Client: What is the target, and where does the binder sit?

Consultant: It is a DUF1259 domain-containing protein from Actinomycetota, possibly just one domain of it. The site spans several strands and nearby loops rich in methionine and aromatic residues. Every gain, loss or tie I describe is a computational estimate, as is every structure.

Client: The target sequence is: MATQHTRDVELPYPYPVVLDAIARSAPTAGITVNTVDPARGMVFGVRSMSMFSWGENVTMQLGQTAPTAPTQLRITSALAFGLVDWGRNRKNVDAVLAALTAFLDQHAAAARLA

The starting design, a 73-residue minibinder, is: DNVHIEPTMSAEEYARIGGRLFIEHQALMAEAAKNKGTKKGKALEKKVMELYKILKKTKKYYNTQVMKAFLNQ

Predicted starting complex, target first:
């Protein structure tokens, strides 16, 4: 069983705005986005392996109840089975969300809902 | 140790092999550091780099399998 941390949030921005913001802000959190399926709202990213770290996988699932409704976002950071994350998964989720919300606040304010 | 990595293994197999090799790699780096500047230390440094190459390959295959599983949900 992989060690992981999952966070569910609602963002007051339309789905396409959030999806674009994820792609542009993830590198600020140290996450490389490898694959995006925009129709299904699926984002697969990784924190790269180094000499000192196996590297976590960071995935995001976006949803919306209507085209102009707030975006539902699930962020999961997971480490391979058998390794201890030392709180890294929570830190990854915090960093991704912080980078994403800062980007939205700075660059997408006009699209903010309610 | 000769670890063979196949492109057809499961994510769980890559994680099991990679996790074990990663721990071994950390230990090998520590041993190399204890012997820095000696003939033994230089040999250990070579093994560290060889093992790291195997780890990188294993992680690439692991990431691919995890990505596929995520996208197929």
């Amino acid at each position: 069983m992989a060690t992981q941390h999952t966070r569910d949030v609602e963002l007051p921005y339309p789905y396409p705005v959030v999806l674009d913001a994820i792609a542009r802000s993830a590198p600020t959190a140290g996450i490389t986005v490898n694959t995006v399926d925009p129709a299904r709202g699926m984002v697969f990213g990784v924190r790269s392996m180094s000499m000192f770290s196996w590297g976590e996988n960071v995935t995001m699932q976006l949803g919306q109840t209507a085209p102009t409704a707030p975006t539902q976002l699930r962020i999961t950071s997971a480490l391979a089975f058998g390794l201890v994350d030392w709180g890294r998964n929570r830190k990854n989720v915090d960093a991704v969300l912080a980078a994403l919300t800062a980007f939205l606040d700075q660059h997408a304010a006009a699209a903010r809902l309610a | 140790d000769n670890v063979h990595i196949e492109p057809t293994m499961s994510a769980e197999e890559y994680a099991r092999i990679g996790g074990r090799l990663f721990i071994e790699h950390q230990a090998l780096m520590a041993e190399a550091a204890k012997n820095k500047g000696t003939k033994k230390g230089k040999a250990l440094e070579k093994k560290v780099m060889e093992l790291y190459k195997i780890l990188k390959k294993t992680k690439k295959y692991y990431n691919t399998q995890v990505m596929k599983a995520f996208l197929n949900q």

How do they meet?

Consultant: Both binder helices hold the target loop from M49 to W54. The far end of helix 2 lies across the target's strands, at M42 and F44, and the binder's tail reaches target R40.

Client: In the first round, is the Y52->F/K59->M variant predicted to bind more strongly?

Consultant: No, it appears comparable, so the start remains the current lead. In helix 2, F52 covers target M49, S50 and M51 as tyrosine does, suggesting the hydroxyl matters little. M59 trades lysine's hydrogen bond to the target G55 backbone for contact with target A80 and F81, while binder F22 and Q26 lose their hold on the loop. These shifts may cancel.

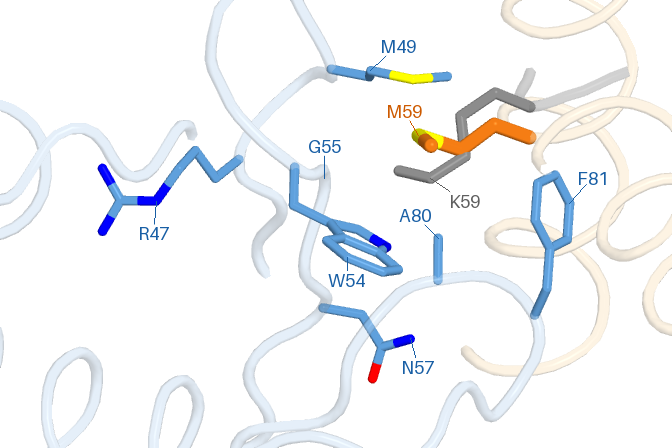
K59->M near target M49, G55 and F81, with the old side chain gray, the new one orange and target residues blue. Each close-up shows one of several predicted models, with close polar atoms joined by dashes; the text goes by what most predictions agree on, which may be fewer bonds.

Client: Does A15->I/H25->W/Y52->I/Y62->N leave predicted binding better or worse than the current lead's?

Consultant: Far worse, with no reliable placement on the target. In the lead, binder A15 grazes target A80 and F81, H25 and Y52 flank target M51, and Y62 meets target W54 and A80. Losing both tyrosine rings could strip away useful surface, but no single mutation can be blamed.

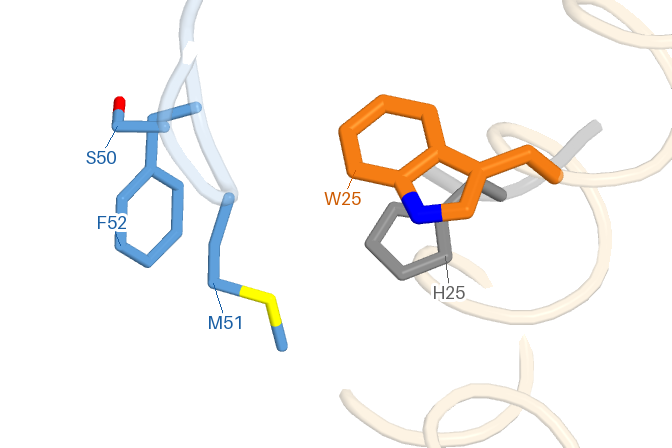
H25->W near target S50, M51 and F52, overlaid on the earlier design's pose.

Client: With F22->W/K59->R, would the modelled complex be more or less stable?

Consultant: About equally stable, so the lead stays. W22, in helix 1, keeps phenylalanine's contacts with target F52 and S53 and adds W54. R59 hydrogen-bonds to target N57 and the backbone of R47, W54 and E56. The contacts don't explain the tie, though burying a charged group may cost what its bonds earn.

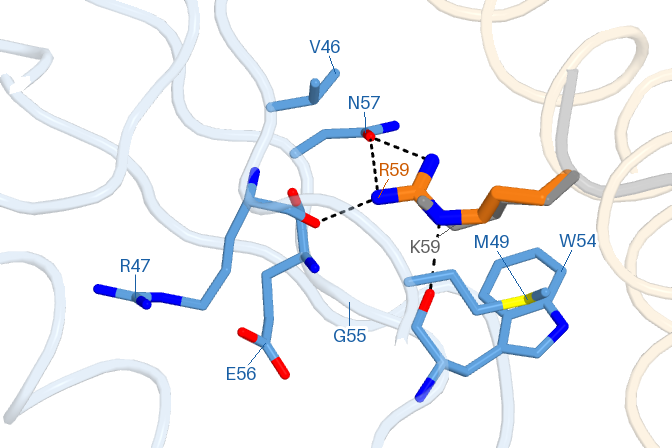
K59->R among target R47, W54, E56 and N57.

Client: Predicted gain, loss or no change from F22->Y/M49->L/F70->Y/N72->L?

Consultant: A large loss, and the binder's position becomes uncertain. In the lead, binder F22 rests on target F52 and S53, binder M49 on target M51, and binder F70 on target M42, V43, F44 and T59. Binder N72 only brushes target R40. The new hydroxyls may be hard to bury, but that is a guess.

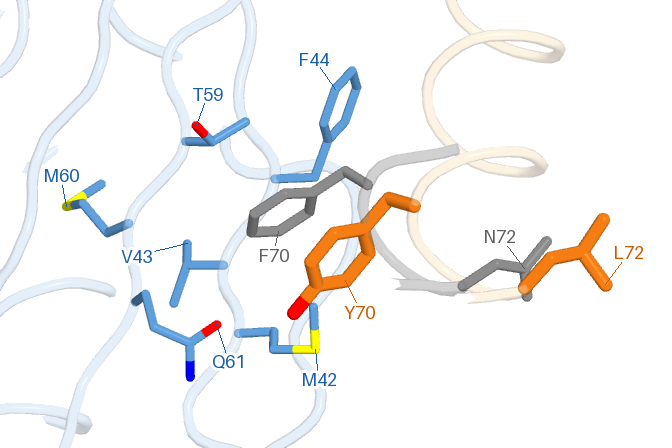
F70->Y/N72->L near target M42, F44 and T59, overlaid on the earlier design's pose.

Client: Is Q26->M/F70->R expected to bind worse than the current lead?

Consultant: Yes, much worse, with no dependable bound arrangement. Methionine cannot make the side-chain hydrogen bond that binder Q26 offers the target M51 backbone. Arginine brings a charge to the largely nonpolar strand patch under binder F70. Either could be responsible.

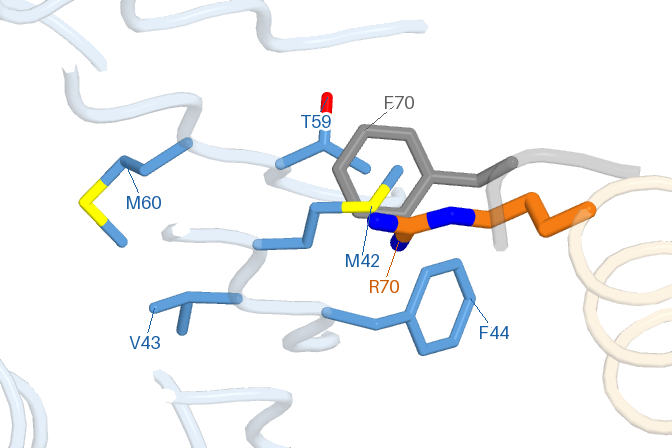
F70->R near target M42, V43 and F44, overlaid on the earlier design's pose.

Client: Is it correct that H25->Q/K59->N outperforms the current lead in predicted binding?

Consultant: Correct, and both mutations carry forward. Q25 has less contact with target M51 than histidine has. N59 stays against target M49 and W54, but hydrogen-bonds to the backbone of W54 instead of G55. Binder L55 and T58 now reach target W54, and binder N63 meets target V46. The shorter side chain may let helix 2 settle closer, though its effect isn't isolated.

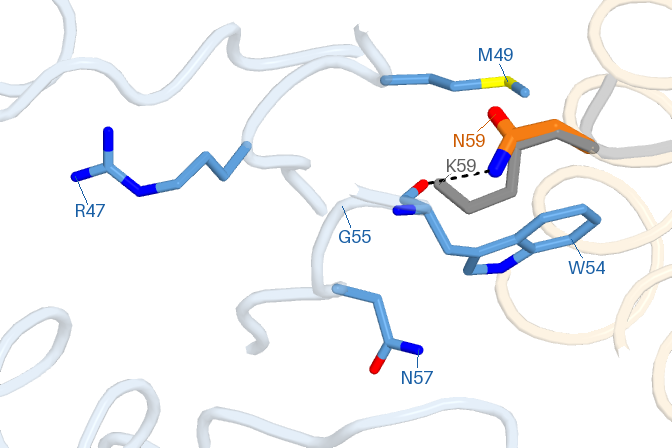
K59->N beside target M49, W54 and G55.

Client: Is the M49->E/N59->L/L71->M/Q73->V variant predicted to bind more strongly?

Consultant: No, it appears to bind more weakly. Binder E49 loses methionine's nonpolar contact with target M51. L59 shifts toward target A80 and F81, giving up the W54 backbone bond, and binder L55 and T58 leave that ring too. In the tail, V73 loses glutamine's hydrogen bond to target R40. M71 adds target V43, apparently too little to compensate.

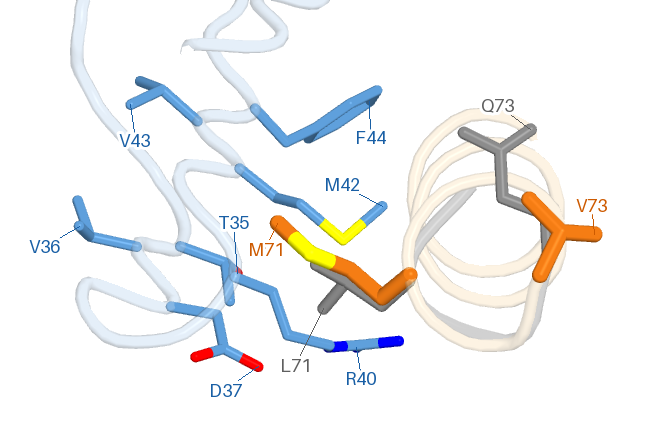
L71->M/Q73->V near target T35, R40, M42 and V43.

Client: Tell me whether G19->A/V66->T leaves modelled binding better or worse.

Consultant: Better, so this becomes the current lead. In helix 1, A19 sets a methyl against target F81, which glycine hardly reaches, and alanine generally favors a helix. T66, similar in shape to valine, keeps target F44 and adds a hydrogen bond to target N57. Binder N63 now bonds to that asparagine too. Either mutation, or both, could supply the gain.

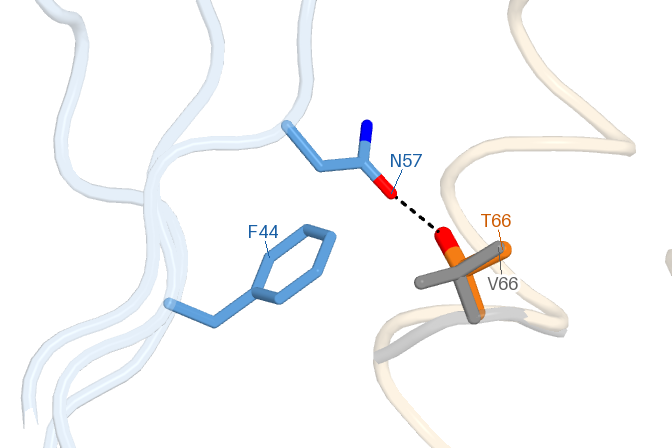
V66->T beside target F44 and N57.

Client: Would Y14->L/A19->G/N59->K/T66->V make the predicted complex more or less stable?

Consultant: Less stable. Binder position 14 loses its faint touch on target W54, and the other mutations restore starting residues. G19 leaves target F81, and neither V66 nor binder N63 bonds to target N57. K59 bonds to the target W54 and G55 backbone, yet binder T58 loses W54. This supports the earlier substitutions as a group.

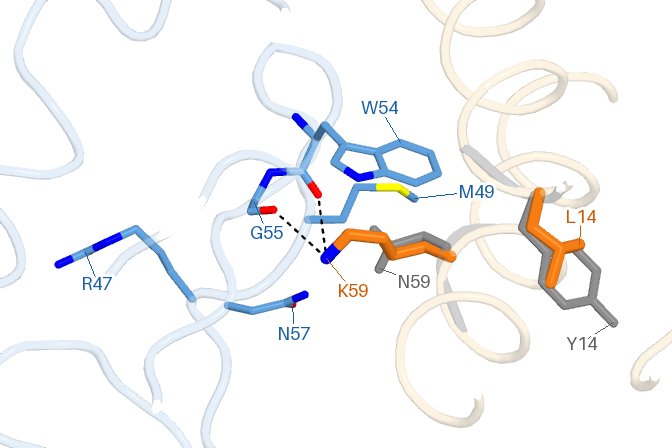
N59->K/Y14->L near target M49, W54 and G55.

Client: Gain, loss or no change expected from A19->W/Y52->T?

Consultant: A large loss. W19 keeps target F81 and adds G82, but T52 abandons the tyrosine's contacts with target M49, S50 and M51. Binder M29 and M49 also lose contacts with that loop. Threonine is probably too small to support it, although the bulky tryptophan could also be displacing the binder.

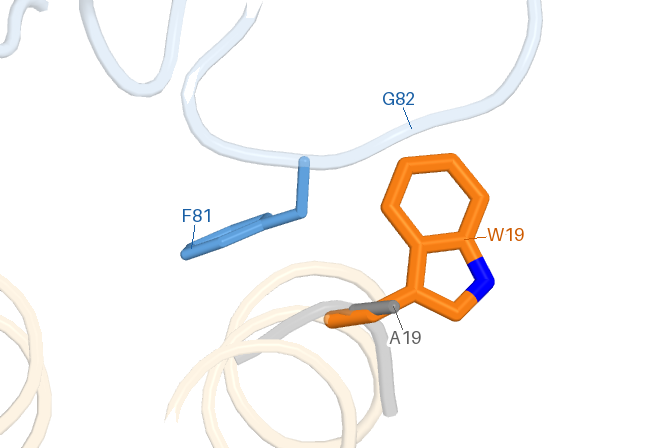
A19->W beside target F81 and G82.

Client: Is F22->Q/Y62->N predicted to be worse at binding than the current lead?

Consultant: Yes, far worse. Q22 touches target W54 and F81 but leaves F52 and S53. N62 hydrogen-bonds to the target A80 backbone but loses tyrosine's contact with W54. Binder Q26 also lets go of target M51. Small amides seem poor substitutes for rings against this aromatic surface.

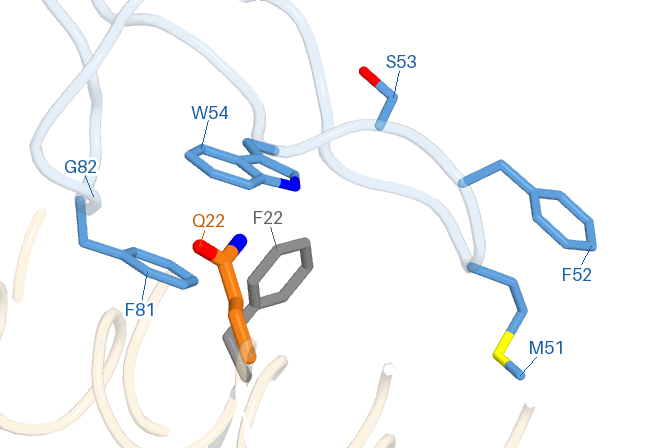
F22->Q near target F52, S53, W54 and F81.

Client: Would it be correct to expect F22->Q/L55->N to outperform the current lead?

Consultant: Incorrect; it is predicted to underperform badly. Q22 now contacts only target W54. In helix 2, N55 just skims target M49 and F81, whereas leucine sits against target M49 and W54. Binder T58 and Y62 lose that tryptophan as well. The recurrence of F22->Q casts suspicion on it, but it never appears alone.

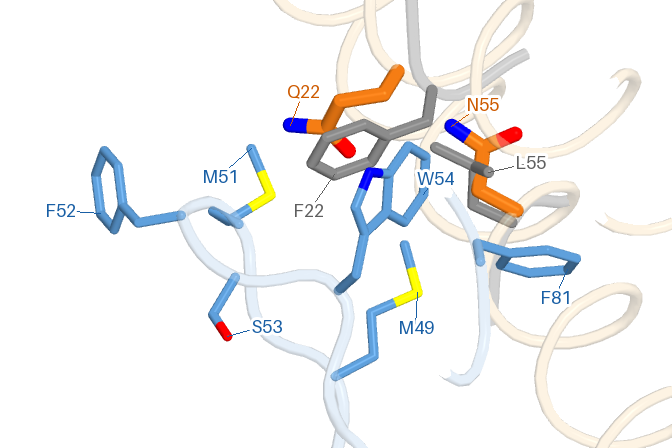
F22->Q/L55->N around target M49, F52, W54 and F81.

Client: Is Q26->L/K56->Y predicted to bind the target more strongly?

Consultant: No, more weakly. Y56 lies against target M49, as lysine does. L26 cannot hydrogen-bond to the target M51 backbone, and although binder Q25 takes over that role, binder M49 loses contact with target M51. I infer that glutamine at 26 helps position the loop.

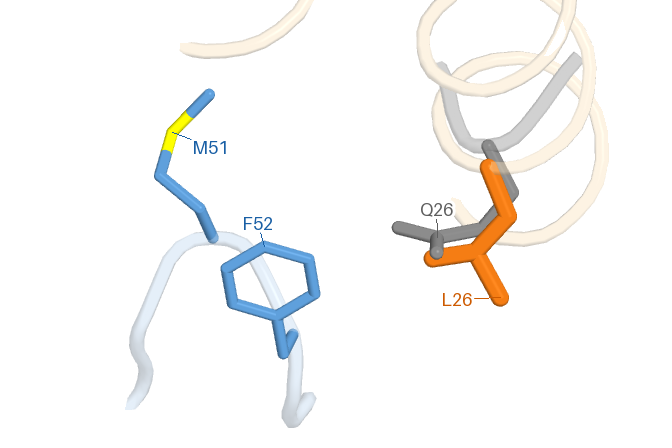
Q26->L beside target M51 and F52.

Client: Does I5->V/E12->A/Y14->L/L71->I leave computed binding better or worse?

Consultant: Better, and all four enter the current lead. Binder positions 5, in the opening loop, and 12, in helix 1, make no lasting target contact before or after. L14 grazes target W54 like the tyrosine, and I71 keeps leucine's contact with target T35 and backbone bond to R40. The contacts don't explain the gain; the binder's own fold might.

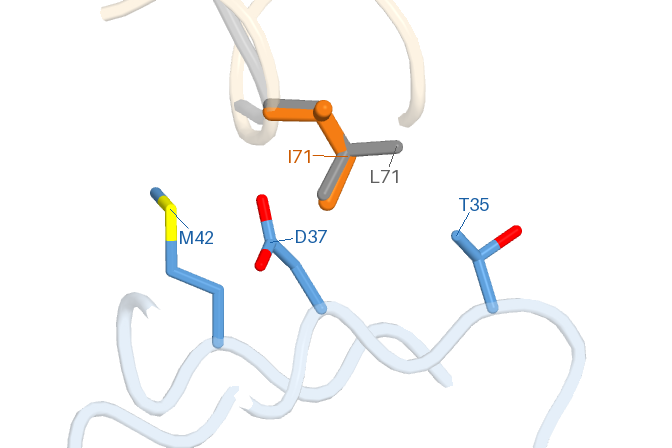
L71->I near target T35, D37 and M42.

Client: If L14->F/I71->V went in, would the modelled complex be more or less stable?

Consultant: Much less stable. F14 loses the light touch on target W54. The shorter V71 keeps the backbone bond to target R40 but no longer reaches T35. Binder F70 loses target V43, and binder Y62 replaces T66 in bonding to target N57. The end of helix 2 may be seated less well, though F14 could contribute.

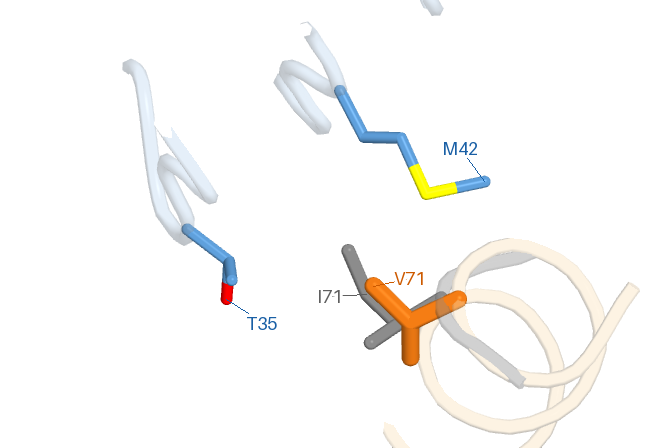
I71->V near target T35 and M42.

Client: Predicted gain, loss or no change from A19->W/Q25->W/I71->D/Q73->W?

Consultant: A large loss, with no trustworthy pose to inspect. Tryptophans replace smaller binder residues facing target F81, M51 and M42, while aspartate puts a charge where isoleucine meets target T35. Crowding and an unfavorably buried charge are both plausible.

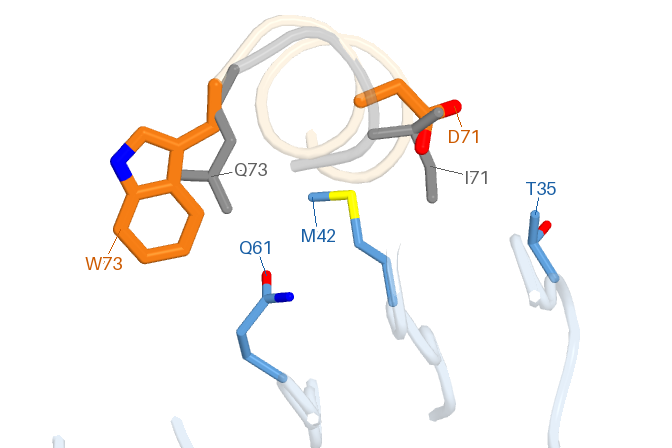
Q73->W/I71->D near target T35, M42 and Q61, overlaid on the earlier design's pose.

Client: Is M67->H/F70->W expected to bind worse than the current lead?

Consultant: Yes, far worse. H67 keeps target T35 and F44, adds N34 and hydrogen-bonds to T35. W70 extends to target M60 and Q61 and bonds to the V43 backbone. At the other end, however, binder F22 loses target F81 and binder Y62 loses target W54. The bulkier ring may tilt the binder, trading old contacts for new.

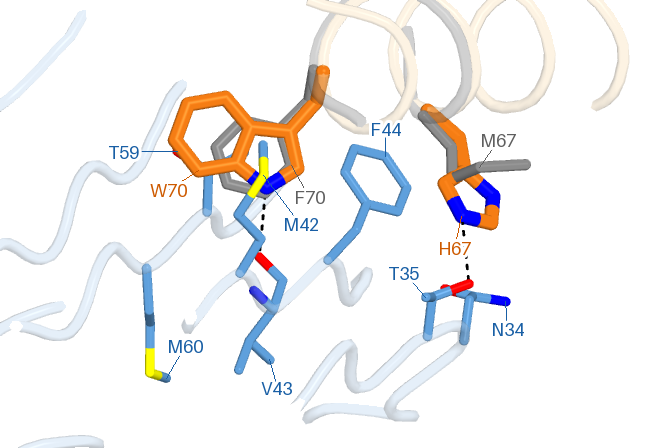
F70->W/M67->H against target N34, T35, V43, F44 and M60.

Client: Which design is best overall?

Consultant: The one carrying I5->V/E12->A/Y14->L/G19->A/H25->Q/K59->N/V66->T/L71->I. It is predicted to bind far better than the start, with a confidently modelled interface.

Its sequence is: DNVHVEPTMSAAELARIGARLFIEQQALMAEAAKNKGTKKGKALEKKVMELYKILKKTNKYYNTQTMKAFINQ

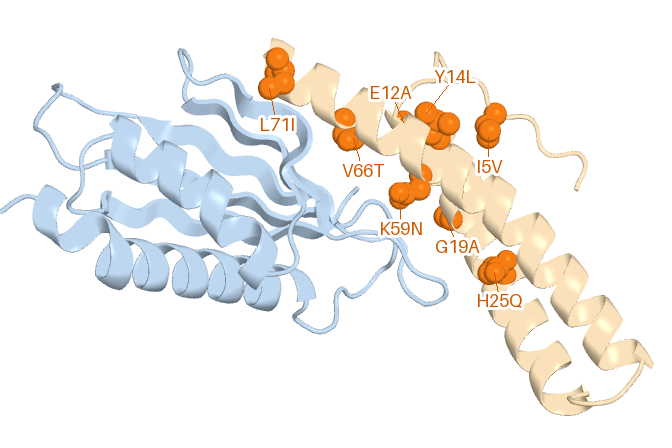
The whole final complex, with the target pale blue, the binder pale orange and side chains that differ from the start as orange spheres.

Client: What does this target want from a binder?

Consultant: Around the target's M49 to W54 loop, the predictions favor aromatic rings at binder positions 22, 52 and 62, supported by nonpolar M29, M49 and L55. They favor small polar partners where the target offers hydrogen bonds: binder Q26 and N59 for the loop backbone, and N63 and T66 for target N57. Alanine at binder 19 suits target F81. Over the strands, they favor binder M67, F70 and I71, with the backbone of binder 71 and 73 bonding to target R40.

They disfavor shrinking the rings, adding charge at binder 49, 70 or 71, and putting tryptophan at 19, 25 or 70. Every mutation here comes with others, so these preferences are inferences, and added contacts alone do not promise better predicted binding.